The target, an addiction module antidote protein of the HigA family from an unclassified Hyphomicrobium: MAMYKSLDGSDAAPLHPGEILRVDILPNLAMTPAELASHLGVPRAALDGLLSERSGITPNLAQRLGLVLGHGAHHWLALQMHYDLWKATEIQPDDIRPISWSRRSRTAHTGHTSAPAQ

The starting design, a 92-residue minibinder: PTVAEVFRELLERYGEDRRELRRDGQRLVAAGEFTEEKIEYIERRAADALAAVRARAEASGNLVEAQAEAEFVLLEFDMRIDIVRNKLEKLQ

Folding the sequences together gives this model.
Amino acid sequence: MAMYKSLDGSDAAPLHPGEILRVDILPNLAMTPAELASHLGVPRAALDGLLSERSGITPNLAQRLGLVLGHGAHHWLALQMHYDLWKATEIQPDDIRPISWSRRSRTAHTGHTSAPAQ
Amino acid sequence: PTVAEVFRELLERYGEDRRELRRDGQRLVAAGEFTEEKIEYIERRAADALAAVRARAEASGNLVEAQAEAEFVLLEFDMRIDIVRNKLEKLQ
Repeated sequence: MAMYKSLDGSDAAPLHPGEILRVDILPNLAMTPAELASHLGVPRAALDGLLSERSGITPNLAQRLGLVLGHGAHHWLALQMHYDLWKATEIQPDDIRPISWSRRSRTAHTGHTSAPAQ
Repeated sequence: PTVAEVFRELLERYGEDRRELRRDGQRLVAAGEFTEEKIEYIERRAADALAAVRARAEASGNLVEAQAEAEFVLLEFDMRIDIVRNKLEKLQ
């Protein structure tokens, strides 16, 4: 018996951060969504929008989530950014092309993507 | 670097994180506070996402974008592992 469904019908699609809250975090908290909204200092409807994936995490909400649930505001924003970038590629026009322009050469000066220092 | 070389390192990081998840998750399962199915879900989610990023990188040749995308996958996985560890710490 398959105990877990495939993710949302798009293999590799990033999770919406609201799914992480709804599926992974809330079931492991001893509180209701209304109580969580109170701790976050937001209207219940605002939290409901996130939990139902109708809305995303703003920077202000990311700061609140980081303070209340941990993981830091940057981590919460990174989850949202990943989802948003994926979502944006679904509607990218075919006619956008790179331009040719001169840029200063770099050799590991900025490094590759790394986790922020914690 | 090649796609294969990049993803070898990413899969090694995934493997290290997966072992950590299993260690903590199994303690929760033994305590009746988690399930094996949930552990497997978390592991499979990350593995499937990395495989999809790799497939896109092989098709597009855009390795820089693939590395950035894979870092987000591992960030999501890391958060799920921390949720498990946090739950275990509260039991102890």

The binder met the site with two helices. Helix 2 lay along the target's N-terminal loop, touching Y4, A12, A13 and L15. Helix 3 covered a largely helical surface, where target I20, I25, W76, A78, L79 and M81 offered nonpolar side chains alongside the more polar D24, N28, H71, H75 and H82. All structures and binding changes described here were computed predictions, not laboratory measurements. Each variant was built on, and compared with, the best design so far, called the template.

The first variant was E37->W + K38->Y, which replaced two charged helix 2 residues resting against target Y4. The change seemed to hurt predicted binding, and the template stayed. The variant could not be placed reliably on the target, so there were no new contacts to explain the loss.

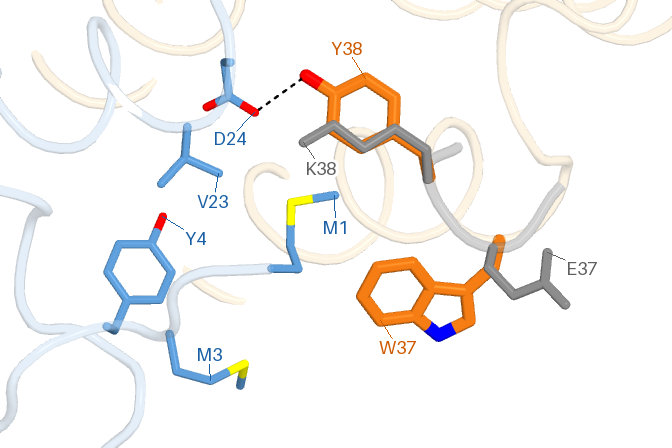
Binder mutations E37->W and K38->Y near target Y4, V23 and D24, with old side chains in gray, new ones in orange and target residues in blue. Only one of the repeated predictions is pictured each time, with dashes for its possible hydrogen bonds; only those that persist from model to model count as bonds in the text.

In R45->P + A68->G, the old arginine had hydrogen-bonded to the backbone of target A13 and leaned on L15, while the alanine had no consistent partner. After these mutations, the binder showed a loss in predicted affinity, and its position became uncertain. Proline lacks the amide hydrogen that a helix uses, and glycine makes a backbone more flexible, so weaker helices may have compounded the loss of the arginine.

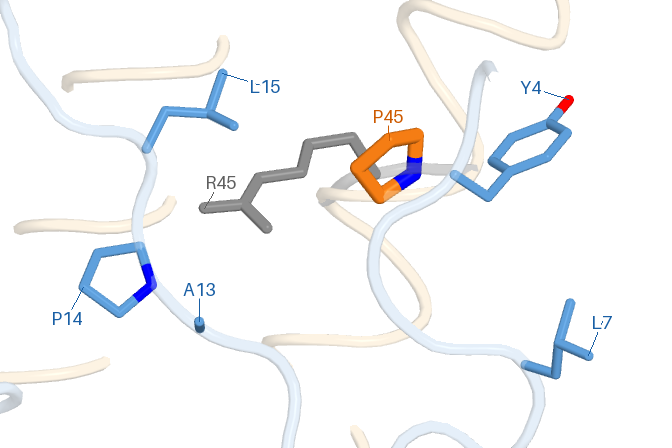
Binder mutation R45->P beside target A13, P14 and L15.

Next came D48->A + L75->R. Binder D48 had no regular contact, whereas L75 lay against target H75 and hydrogen-bonded to it through the backbone. Modelled engagement of the target intensified, and this variant became the template. Binder A48 now touched target D11, R45 gained a hydrogen bond to the D11 backbone, and A49 took over from A52 against target A12. The new R75 only grazed target H75. Removing a negative charge near target D11 was a plausible cause, although neither mutation was tested alone.

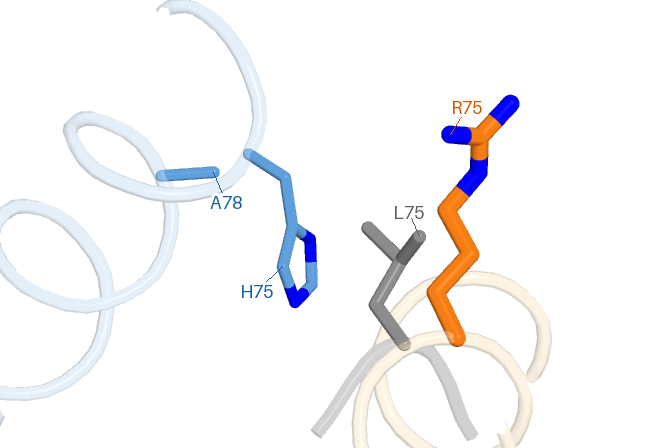
Binder mutation L75->R beside target H75 and A78.

The variant A49->Q + R80->Y altered an alanine touching target A12 and an arginine salt-bridged to target D24. The consequence was greatly strengthened predicted binding, and both mutations were carried forward. Binder Q49 stayed on target A12, while Y80 lay against target D24 and hydrogen-bonded to it. The glutamine may have covered more of the loop, and the ring may have suited its immediate surroundings, but this comparison could not divide the credit.

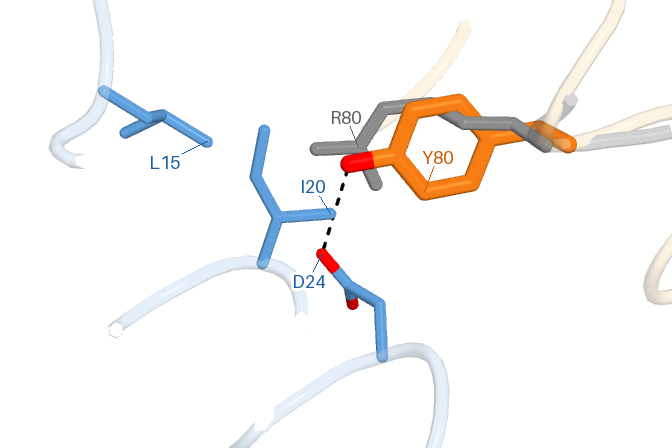
Binder mutation R80->Y with target L15, I20 and D24.

In A48->Q + D82->P, the alanine had sat against target D11 and A12, and the aspartate against target H71. With these introduced, the computed verdict for binding was severe impairment. No dependable arrangement of the complex emerged. A proline within helix 3 was the likelier culprit on general chemical grounds, though the glutamine could have contributed.

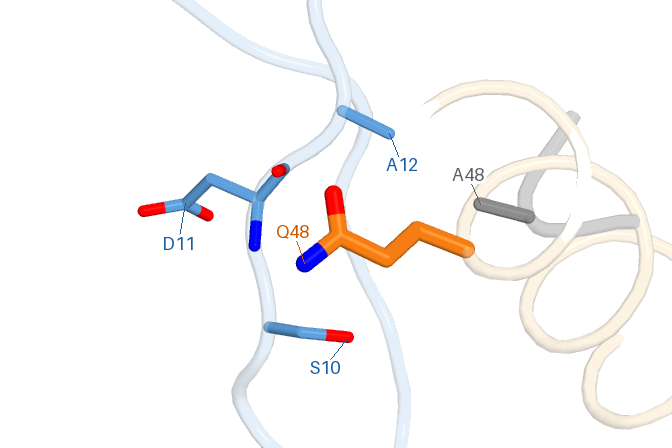
Binder mutation A48->Q near target S10, D11 and A12.

The pair R56->M + K87->D replaced an arginine with no lasting target contact and a lysine that touched and hydrogen-bonded to target N28. The change seemed to hurt predicted binding badly, leaving the binder without a trustworthy placement. Aspartate is shorter than lysine and opposite in charge, so it may have failed to hold target N28, but an effect from position 56 could not be excluded.

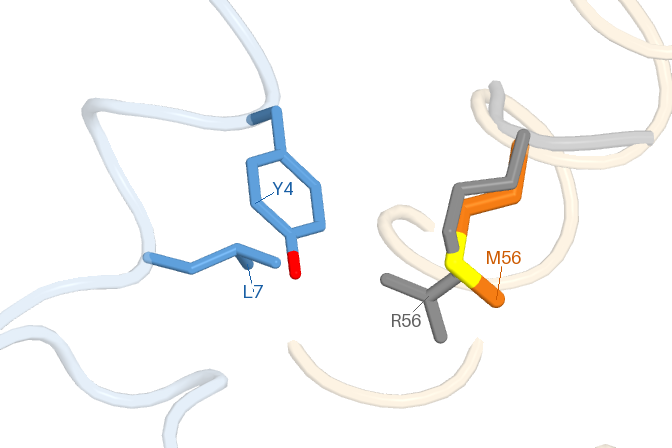
Binder mutation R56->M, with the variant laid onto the earlier design's pose, and target Y4 and L7.

The single mutation R75->I changed a residue that, in the current template, rested on target H75. Afterward the binder showed a gain in predicted affinity, and I75 joined the template. The isoleucine touched both target H75 and A78. Nearby contacts shifted too: binder F72 traded target H75 and L79 for M81, and binder E76 and Y80 reached target L15. A compact nonpolar side chain probably fitted this helical surface better than a long, charged one.

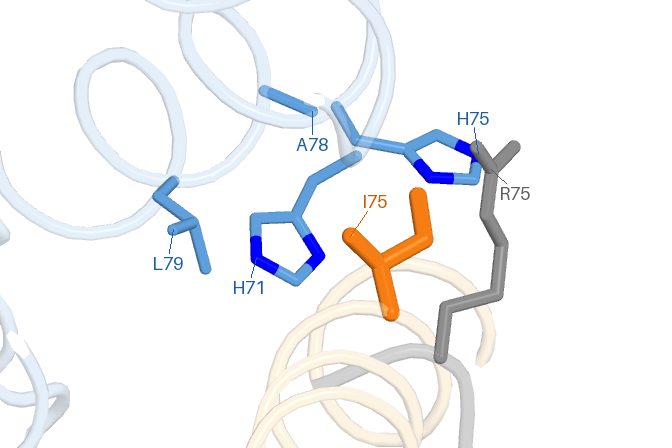
Binder mutation R75->I among target H71, H75, A78 and L79.

In E40->Q + Y80->N, the glutamate had no settled partner, while the tyrosine touched target L15 and D24 and hydrogen-bonded to the latter. Predicted engagement waned sharply. Binder Q40 remained uninvolved, and N80 scarcely reached target D24. The likely reason was that asparagine was too short to cover the surface the ring had occupied.

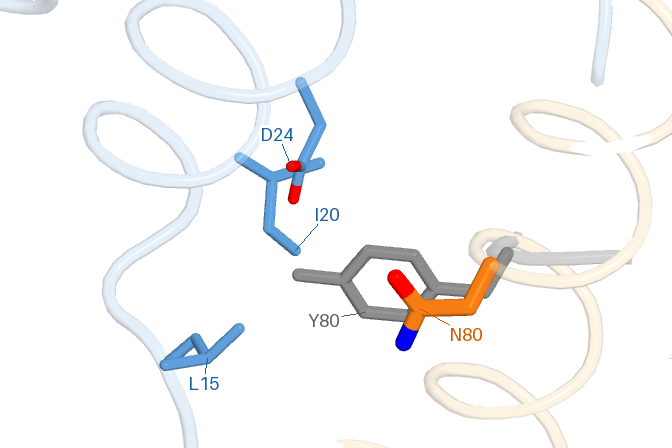
Binder mutation Y80->N with target L15, I20 and D24.

The variant Q49->A + Y80->R restored two starting residues, removing the glutamine on target A12 and the tyrosine on target L15 and D24. The consequence was greatly weakened binding in the prediction. Binder A49 only brushed target A12, and R80 recovered its salt bridge to target D24 without touching L15. Here a charge pair apparently did not make up for reduced packing at the two positions.

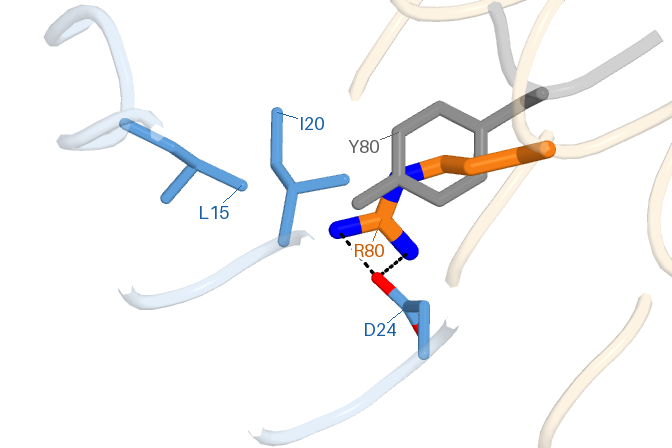
Binder mutation Y80->R facing target L15, I20 and D24.

Two lysines entered with E37->K + M79->K. Binder E37 had no persistent contact in this template, whereas M79 nestled among target H71, W76 and L79. The predicted verdict was heavy impairment, and no reliable bound structure was obtained. Burying a charge among aromatic and aliphatic side chains is costly, which made K79 the stronger suspect, though it was not tested separately.

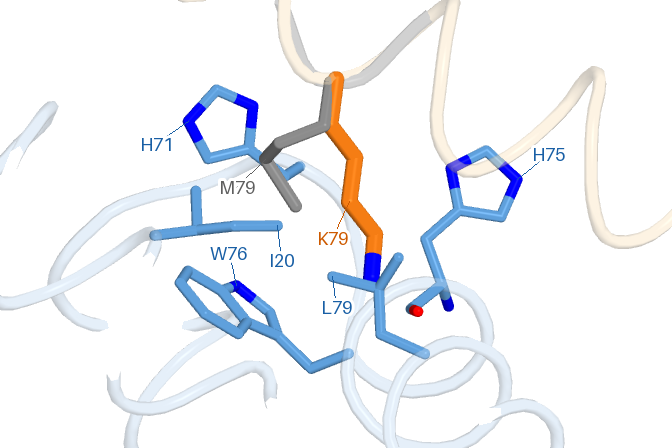
Binder mutation M79->K, with the variant laid onto the earlier design's pose, among target H71, H75, W76 and L79.

Y80->R was then made alone, again replacing the ring that lay on target L15 and D24. The change seemed to hurt predicted binding. Binder R80 formed the salt bridge with target D24 but missed L15, and binder D82 lost a hydrogen bond to target H71. Lost packing on L15 probably mattered. The drop was smaller than when Q49->A had accompanied it, suggesting that binder Q49 made its own contribution.

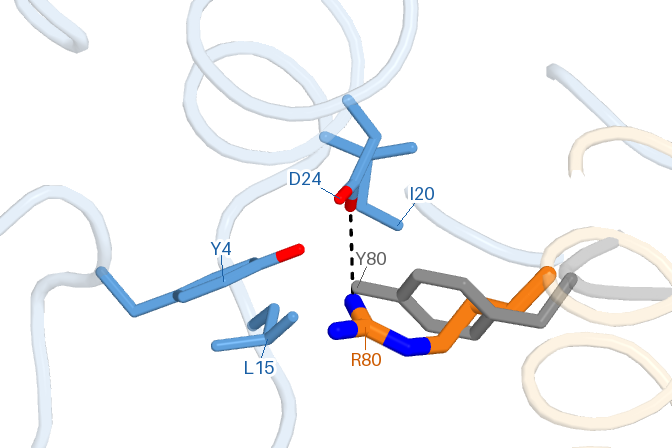
Binder mutation Y80->R with target Y4, L15, I20 and D24.

The pair E40->A + Y80->F trimmed a glutamate with no stable contact and removed the tyrosine hydroxyl, the group able to hydrogen-bond to target D24. After this, the binder showed roughly the same predicted affinity as the template, which was retained. Binder A40 found no partner, and F80 lay against target L15, I20 and D24. The hydrogen bond therefore looked dispensable as long as the side chain covered this patch.

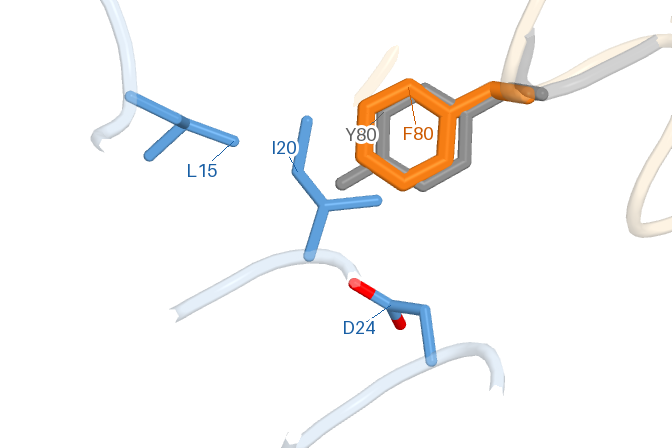
Binder mutation Y80->F with target L15, I20 and D24.

In K38->P + E76->P, the lysine had been salt-bridged to target D24, and the glutamate had touched target L15 and L79. Modelled engagement waned steeply, and the binder shifted on the target. Binder P38 made no consistent contact, while P76 met target I20 and L79. Binder R45 left target A13 and L15 for E19 and D24, and Q49 lost target A12. A proline in each contacting helix may have distorted the binding face.

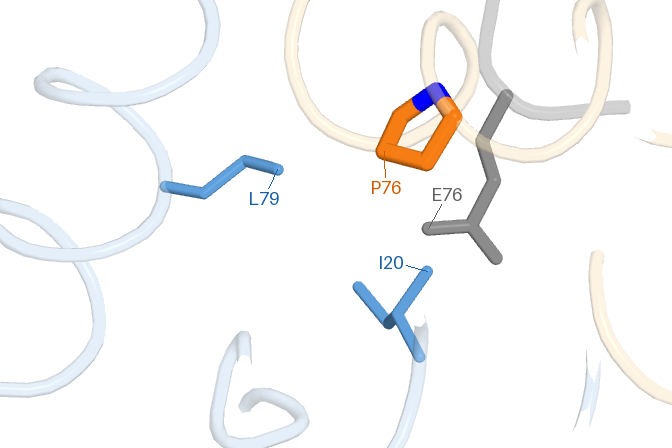
Binder mutation E76->P, with the old binder laid onto the new pose, near target I20 and L79.

The variant A48->R + Q49->A changed two neighbours that both touched target A12. The consequence was essentially preserved predicted binding, and the template was unchanged. Binder R48 formed a salt bridge with target D11, and A49 still met target A12. The new charge pair may have offset the loss of the glutamine, a reminder that a neutral result can conceal opposing effects.

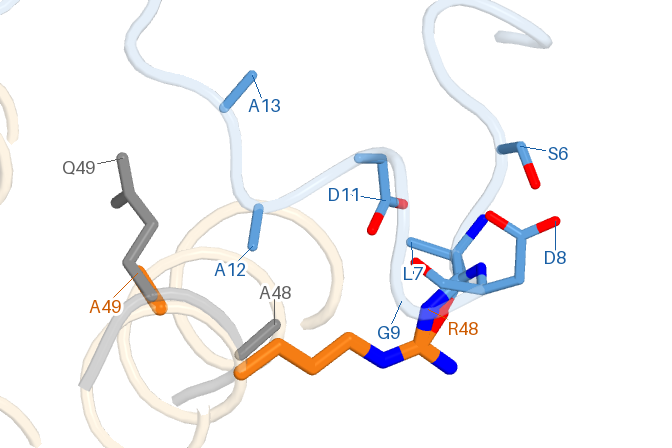
Binder mutations A48->R and Q49->A beside target D11, A12 and A13.

F72->Y added a hydroxyl to a ring seated against target A78, M81 and H82. With it introduced, the computed verdict for binding was no appreciable change, so F72 stayed. The tyrosine touched the same target residues, suggesting that the ring did the work and the hydroxyl was simply tolerated.

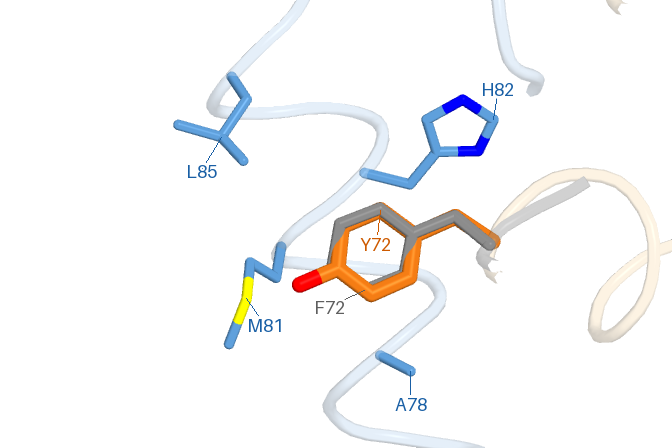
Binder mutation F72->Y with target A78, M81, H82 and L85.

E76->K reversed the charge of a side chain lying against target L15 and L79. The change seemed to hurt predicted binding greatly. Binder K76 touched target I20 and L79, and although Q49 gained a hydrogen bond to the backbone of target A13, Y80 lost its contact with target L15. The longer lysine may have intruded on this nonpolar patch and disturbed the tyrosine one helical turn away.

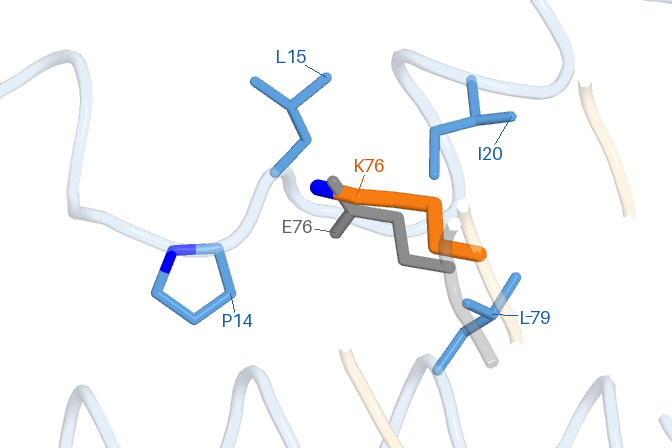
Binder mutation E76->K among target P14, L15, I20 and L79.

The pair E76->G + Y80->R changed both of those neighbours, the glutamate on target L15 and L79 and the tyrosine on target L15 and D24. After these mutations, the binder showed a gain in predicted affinity and became the template. Binder G76 hardly touched the target, but R80 now lay across target L15, I20 and D24 and formed salt bridges with both E19 and D24. On helix 2, binder E37 and K38 regained target Y4, and K38 exchanged its salt bridge to target D24 for a hydrogen bond to the V23 backbone.

Since Y80->R alone had been unfavourable on the same template, the glycine made the difference. Removing the glutamate probably opened room for the arginine, and may also have freed it from a competing negative charge on its own helix.

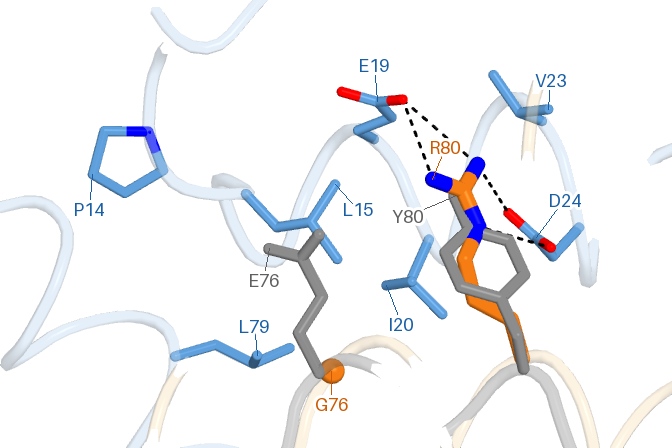
Binder mutations E76->G and Y80->R with target L15, E19, I20, D24 and L79.

In I42->K + E69->Q, the old residues had only skimmed target D24 and H82, respectively. Predicted engagement persisted about unchanged, and neither mutation was kept. Binder K42 gained a salt bridge to target D24, Q49 bonded to the backbone of target A13, and Q69 stayed marginal. Meanwhile binder E37 and K38 lost target Y4, and K38 lost its bond to target V23, so gains and losses may have cancelled.

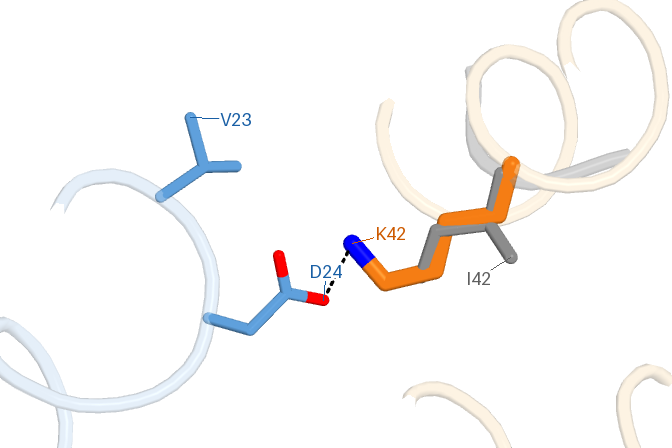
Binder mutation I42->K beside target V23 and D24.

The variant R44->A + R80->V removed two arginines, the first salt-bridged to target D11 and the second spanning target L15, E19, I20 and D24. The consequence was greatly weakened predicted binding, with the binder settling in a different position. Binder A44 just grazed target L7, V80 touched only target D24, and Y41 lost its hold on target K5 and S6. The short replacements probably lacked both the reach and the charge to anchor the helices, though their separate costs remained unknown.

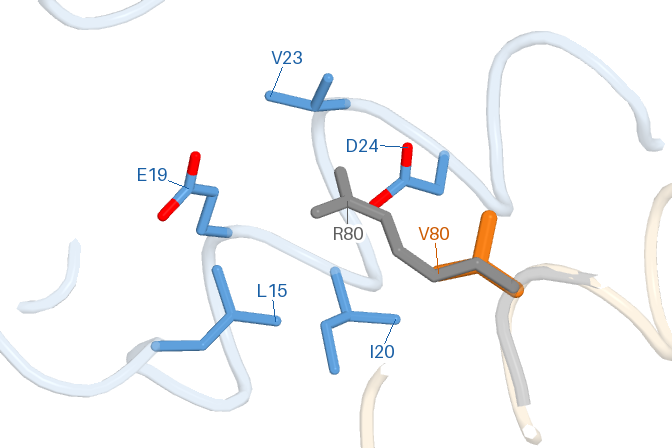
Binder mutation R80->V with target L15, E19, I20 and D24.

The best design overall was the template established by E76->G + Y80->R. It differed from the start by D48->A + A49->Q + L75->I + E76->G, position 80 having returned to arginine. It was predicted to bind far better than the starting design, with a confidently modelled interface.

Its sequence: PTVAEVFRELLERYGEDRRELRRDGQRLVAAGEFTEEKIEYIERRAAAQLAAVRARAEASGNLVEAQAEAEFVLIGFDMRIDIVRNKLEKLQ

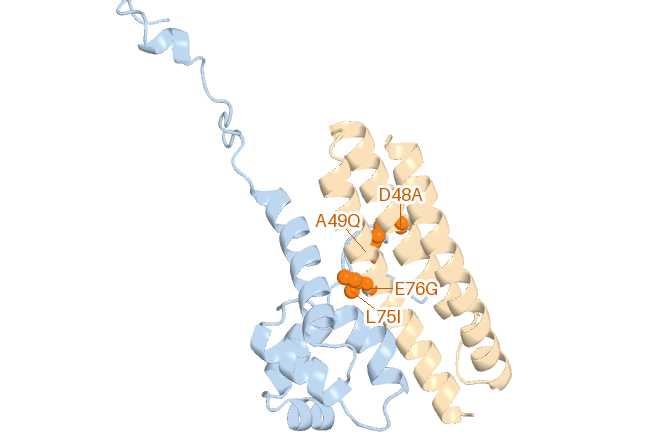
The whole final complex, with the target in pale blue, the binder in pale orange and the side chains that differ from the start as orange spheres.

On helix 3, the predictions favoured a side chain at binder position 80 large enough to cover target L15 while reaching D24. Tyrosine or phenylalanine served beside binder E76, but the best combination was arginine with glycine at 76, which also engaged target E19 and I20. Binder position 72 accepted either phenylalanine or tyrosine against target A78, M81 and H82, and position 75 preferred isoleucine to arginine. The best design also kept the nonpolar binder M79 against target W76 and L79, I83 against target I25, and the hydrogen-bond donor K87 at target N28, although none of these was tested alone.

Along helix 2, the predictions favoured close contact with the target's N-terminal loop and respect for its acidic residues. That meant binder A48 with Q49, or R48 with A49, beside target D11 and A12. Binder R44 and R45 supplied positive charge to target D11 and E19, while binder E37, K38 and Y41 gathered around target Y4. The things to avoid, inferred mostly from paired mutations, were prolines in the contacting helices, bulky aromatics at 37 and 38 together, aspartate at 48 or 87, lysine at 76 or 79, and a short side chain at 80.